Edits to an antibody Fv against a DUF86 domain-containing protein

The target, a DUF86 domain-containing protein from unclassified Betaproteobacteria (possibly one domain of it), had the sequence: MPRRPEELLGDVLAAVAAIRAYTREGKRAFLHNPMARDAVIARILQIGEAVKAAQAGGLELERLAPEVPWPQIAGMRDVLSHQYWRTDPEIVWAVVEKDLKPLAAAIRRIRRRRQPT

The starting Fv had the sequence: VH: DVQLQESGPSLVKPSQTLSLTCSVTGDSVTSGYGSWIRKFPGNRLEYMGYVYHKGLAFYNPSLKSRISITRDTSKNQYYLDLNSVTTEDTATYYCANAKLEYWGQGTLVTVSA VL: DIVLTQSPATLSVTPGNSVSLSCRASQSINRSLHWYQQKSHESPRLLIKYASESESGIPSRFRGRGRGTRFRLSINSVETEDFGMYFCQQSYNADFTFGGGTKLEIK

The site was mostly helical and ran between target residues Gln55 and Asp99. Binder residues carry H: (heavy) or L: (light), target residues have no prefix, and numbering is sequential along each chain. Initially the heavy chain met Pro66, Pro69, Gln72, Val79, Ala94, Lys98 and Asp99, while the light chain met Gln55, Glu60, Glu62, Arg63 and Pro71.

All structures, and every gain, loss or retention of binding, were computed rather than measured. Each mutant was built on and compared with the reference, the best design up to that point.

L:Y50I, in CDR-L2, scored above the starting design and became the reference. Isoleucine packed against Glu62 and Arg63 as tyrosine had. L:Asn30 gained contact with Gly58 and the L:Tyr92 backbone bonded to Gln55, although the salt bridge between L:Glu53 and Arg63 was lost. The smaller side chain may have let the light chain settle more favorably.

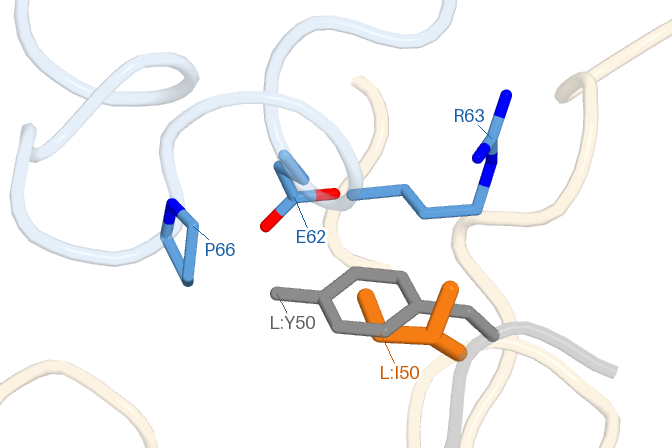
L:Y50I with Glu62, Arg63 and Pro66, showing the old side chain in gray, the new in orange and target residues in blue. Here and below, any dashes link polar atoms that lie close in one sampled model; only those that persist from model to model count as bonds in the text.

The CDR-H2 mutant H:Y52F + H:K54G scored above the reference, and both edits were kept. H:Tyr52 had packed against and hydrogen-bonded to Asp99; phenylalanine gave up that bond but extended its packing to Gln72, Ile73 and Met76. H:Lys54 had made no stable contact, whereas the backbones of H:Gly54 and H:His53 now bonded to Asp99. H:Leu56 also gained Leu80, while H:Tyr33 lost Pro69 and Gln72. A nonpolar ring and a flexible glycine plausibly reseated the loop, but their contributions were not separated.

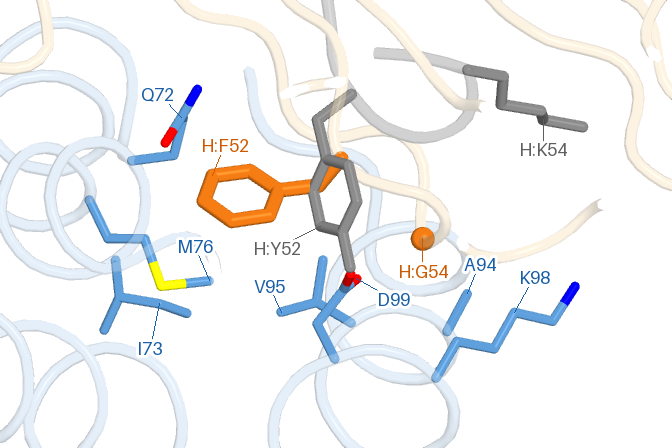
H:Y52F + H:K54G with Gln72, Ile73, Met76, Lys98 and Asp99.

H:H53Q scored level with the reference and was not adopted. Glutamine, like histidine, lay against Lys98 and bonded to Asp99 through its backbone, an interaction that needs no particular side chain.

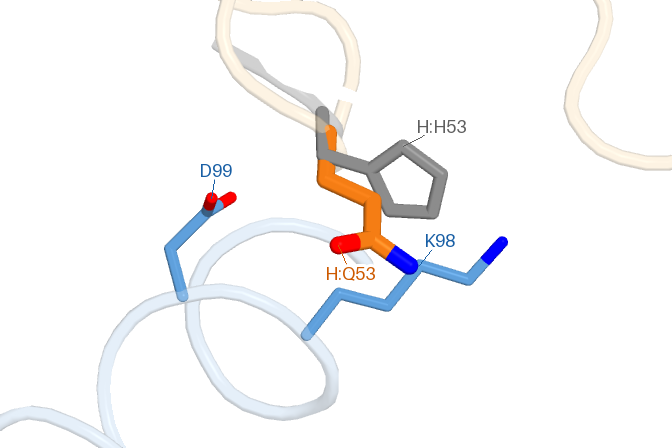
H:H53Q with Lys98 and Asp99.

H:Y50S + H:L56G scored far below the reference. In CDR-H2, serine lost the tyrosine's packing on Gln72, and glycine merely grazed Ile91 where leucine had covered Met76, Val79 and Leu80. H:Phe52 also lost Ile73 and Asp99, and the H:His53 backbone bond disappeared. Removing both large side chains probably left the loop poorly supported.

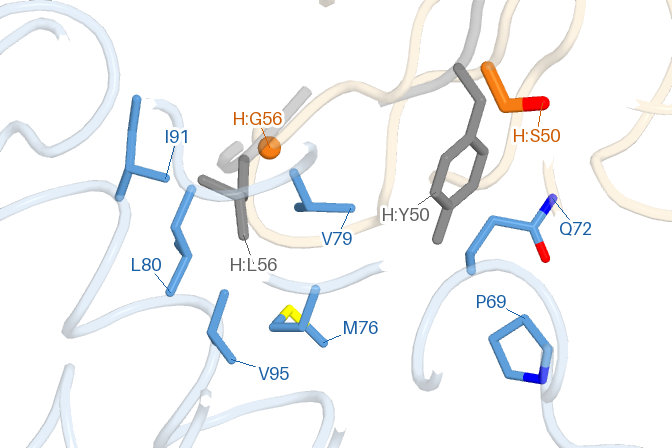
H:Y50S + H:L56G with Gln72, Met76, Val79, Leu80 and Ile91.

With H:F52I + H:A57L, the design scored below the reference. Isoleucine kept only a faint contact with Asp99 in place of the ring's broad packing, and the backbone bonds from H:His53 and H:Gly54 to Asp99 were lost. H:Ala57 had been marginal to the interface; the leucine gained a backbone bond to Gln83, which apparently did not compensate.

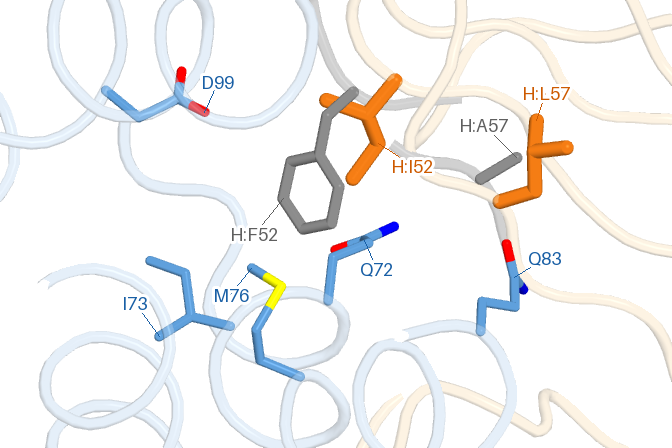
H:F52I + H:A57L with Gln72, Ile73, Met76, Gln83 and Asp99.

The single edit H:L56I scored far below the reference. Isoleucine retained Val79 and Leu80 and reached Ile91 and Val95, but lost Met76. Because the two residues are isomers, shape was the likely cause: isoleucine branches nearer the backbone and may not fit this hydrophobic patch as leucine does.

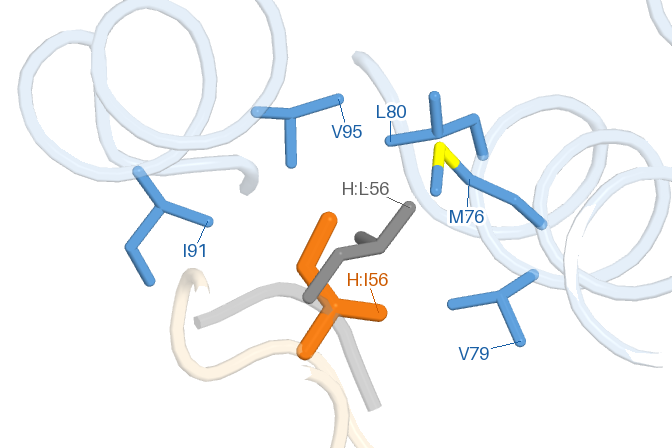
H:L56I with Met76, Val79, Leu80, Ile91 and Val95.

H:E101Q, in CDR-H3, scored about the same as the reference, which stayed unchanged. Neither residue contacted the target stably, so the charge seemed unimportant.

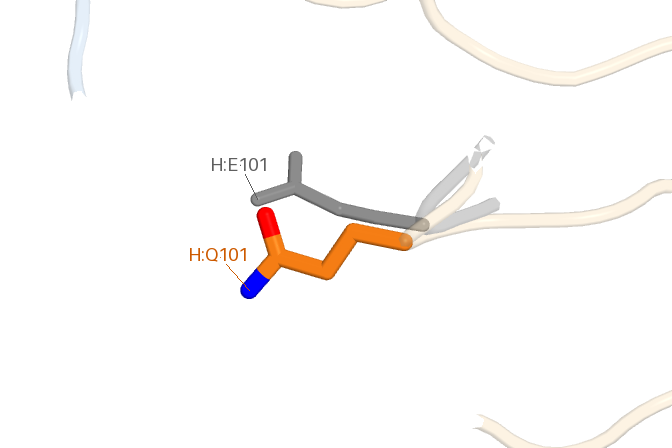
H:E101Q, with no target residue near enough to be drawn.

On its own, H:Y50S scored below the reference. Serine scarcely reached Gln72, against which the tyrosine had packed, and framework residue H:Thr73 lost its hydrogen bond to Lys98. New contacts from H:Tyr33 to Pro69 and Asp99 did not offset this. The drop was smaller than with H:Y50S + H:L56G, suggesting that both side chains mattered.

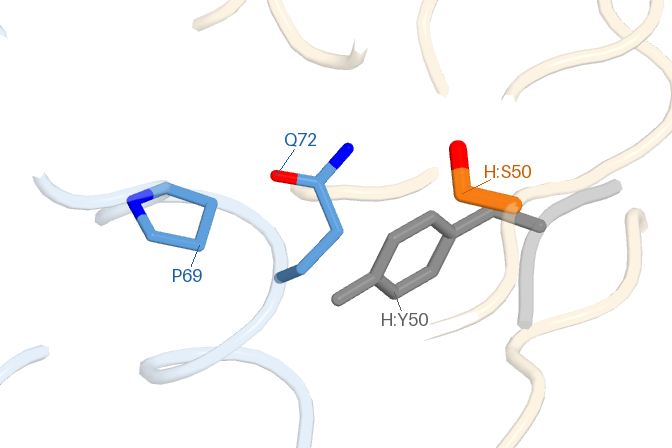
H:Y50S with Pro69 and Gln72.

H:F52Y + H:L56I also scored below the reference. Tyrosine regained its hydrogen bond to Asp99 and packed on Pro69 and Val95, but left Gln72, Ile73 and Met76. Isoleucine lost Met76 and Leu80, and the backbone bonds from H:His53 and H:Gly54 to Asp99 disappeared. The penalty was milder than for H:L56I alone, so these positions probably influenced each other.

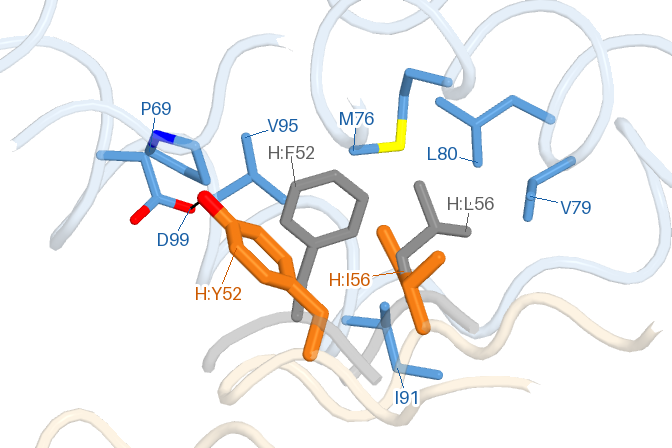
H:F52Y + H:L56I with Pro69, Met76, Val79, Leu80, Val95 and Asp99.

The aromatic pair H:F52Y + H:L56F scored below the reference. H:Phe56 kept Met76 and Leu80 and added Thr87, Ile91 and Val95, but lost Val79. Tyrosine again left Gln72, Ile73 and Met76 and bonded to Asp99, while both backbone bonds to Asp99 were lost. Its hydroxyl may have competed with the loop backbone for that carboxylate.

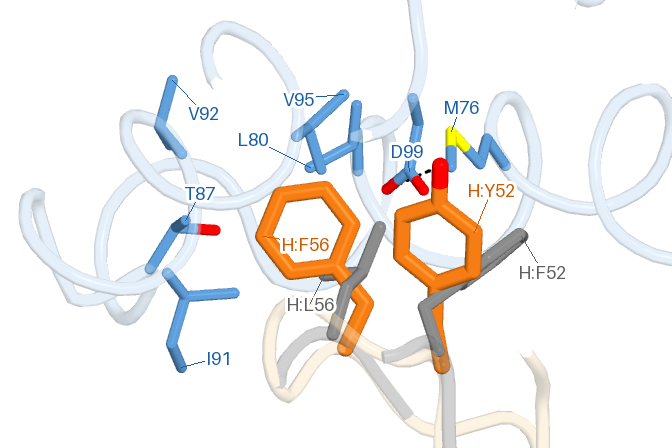
H:F52Y + H:L56F with Met76, Leu80, Thr87, Ile91, Val95 and Asp99.

H:A57L + L:S91A scored far below the reference. Beforehand, H:Ala57 had only brushed Val79 and Gln83, and L:Ser91, in CDR-L3, had lightly touched Glu62 and Pro71. The mutant could not be placed reliably on the target, so contacts could not explain the result or assign it to either edit.

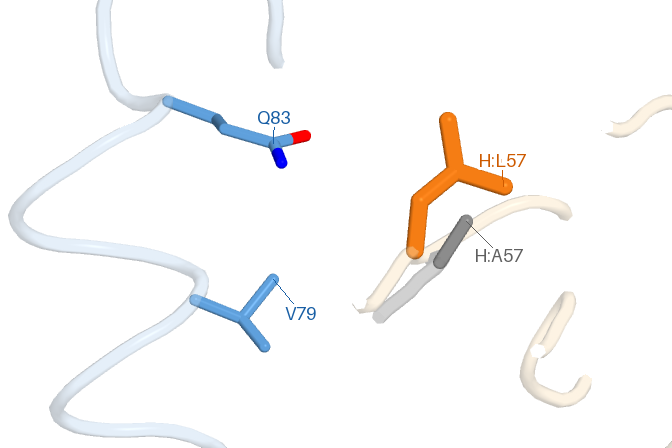
H:A57L with Val79 and Gln83.

Adding a ring to CDR-H2 with H:G55Y gave a mutant that scored below the reference. Glycine had sat loosely beside Ile91 and Val95, and tyrosine packed on Ile91. However, H:Phe52 lost Gln72 and Ile73, and H:His53 bonded to Asp99 through its side chain instead of its backbone. The added bulk, or the loss of glycine's flexibility, probably shifted the loop.

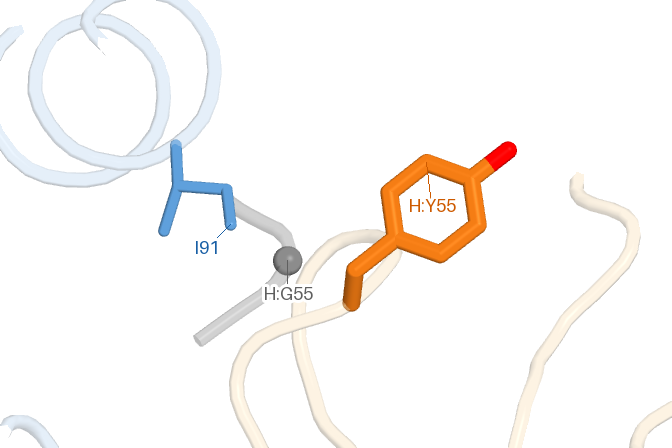
H:G55Y with Ile91.

L:A94I, in CDR-L3, scored above the reference and was carried forward. Alanine had made only glancing contact with Pro71, Gln72 and Gly75, whereas isoleucine packed on Gln72 and Gly75. A glycine leaves room on a helix surface, which the larger nonpolar side chain presumably filled, outweighing the loss of contact between H:Phe52 and Ile73.

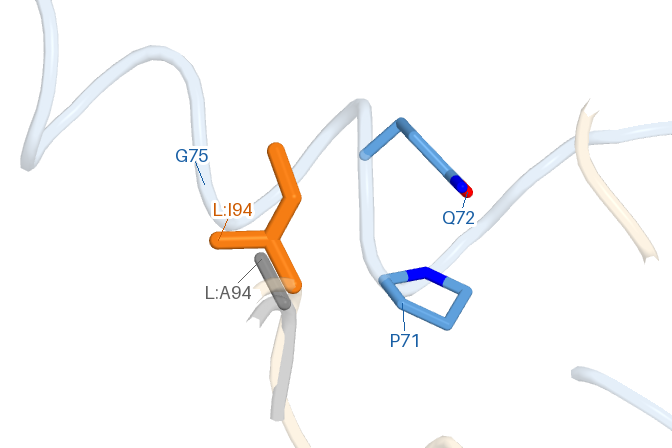
L:A94I with Pro71, Gln72 and Gly75.

H:H53Y + L:I50Y scored below the new reference. H:Tyr53 preserved the packing on Lys98 and the backbone bond to Asp99. The restored L:Tyr50 hydrogen-bonded to Glu62 but no longer packed on Arg63, and the links from L:Asn30 to Gln55, L:Arg31 to Glu60 and L:Ser32 to Glu62 were lost. This disruption of CDR-L1 pointed to the light-chain edit, consistent with the earlier gain from L:Y50I.

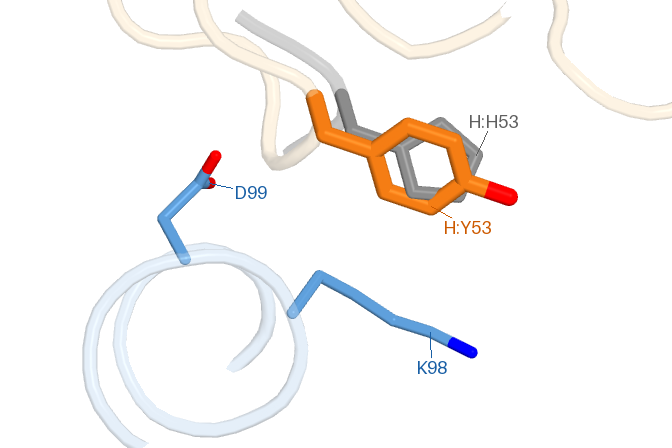
H:H53Y with Lys98 and Asp99.

H:H53Y + H:E101D scored on a par with the reference and was set aside. Tyrosine again reproduced the histidine's contacts, and aspartate, like glutamate, had no stable partner on the target. This supported L:I50Y as the likelier cause of the preceding loss.

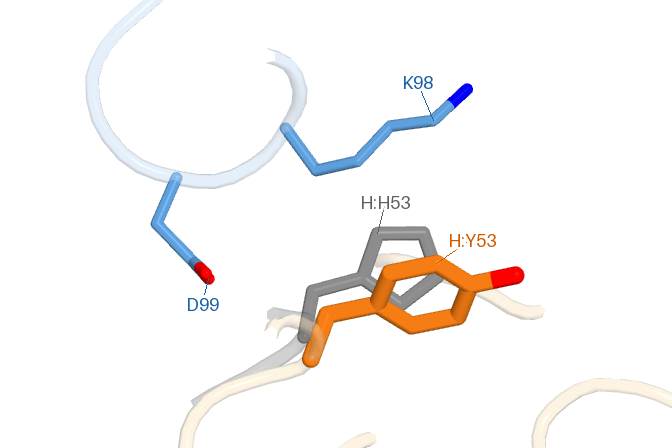
H:H53Y with Lys98 and Asp99.

H:S31V + L:F96Y scored neither clearly above nor below the reference and was not retained. Neither serine nor valine at this CDR-H1 position engaged the target. In CDR-L3, tyrosine kept the phenylalanine's packing on Pro71 and added a hydrogen bond to Gln72, but the H:Ala98 backbone lost its own bond to Gln72, perhaps an even exchange.

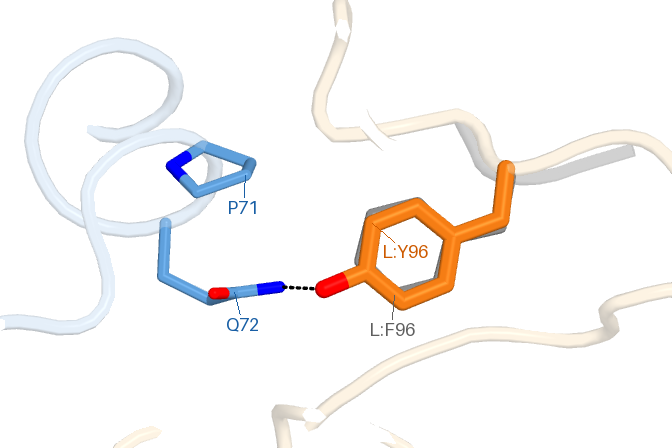
L:F96Y with Pro71 and Gln72.

The best design overall carried L:Y50I + H:Y52F + H:K54G + L:A94I. It scored far above the starting design and had a confidently predicted interface.

Its sequence was: VH: DVQLQESGPSLVKPSQTLSLTCSVTGDSVTSGYGSWIRKFPGNRLEYMGYVFHGGLAFYNPSLKSRISITRDTSKNQYYLDLNSVTTEDTATYYCANAKLEYWGQGTLVTVSA VL: DIVLTQSPATLSVTPGNSVSLSCRASQSINRSLHWYQQKSHESPRLLIKIASESESGIPSRFRGRGRGTRFRLSINSVETEDFGMYFCQQSYNIDFTFGGGTKLEIK

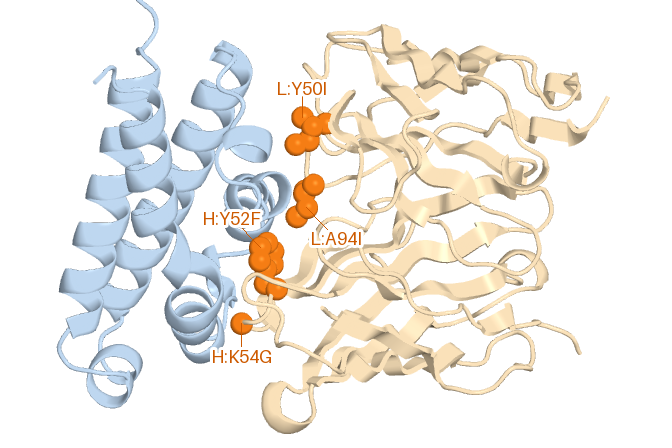
The final complex, with the target in pale blue, the binder in pale orange and side chains differing from the start as orange spheres.

For this target, the predictions favored a closely fitted CDR-H2: a large ring at H:Tyr50 against Gln72, a nonpolar ring at H:Phe52 across Gln72, Met76 and Asp99, and specifically leucine at H:Leu56 on Met76, Val79, Leu80 and Ile91. They also favored H:Gly54 and H:Gly55, in a loop that offered backbone hydrogen bonds to Asp99. On the light chain, aliphatic side chains were preferred at L:Ile50, against Glu62 and Arg63, and at L:Ile94, against Gln72 and Gly75. These sat alongside a ring on Pro71 and polar links from CDR-L1 to Gln55, Glu60 and Glu62.

H:His53 and H:Glu101 tolerated the replacements tried. The predictions disfavored shrinking H:Tyr50, replacing H:Leu56, adding bulk at H:Gly55, restoring L:Tyr50 and combining H:A57L with L:S91A. Added side-chain hydrogen bonds brought no predicted benefit where they came at the expense of existing packing or backbone bonds.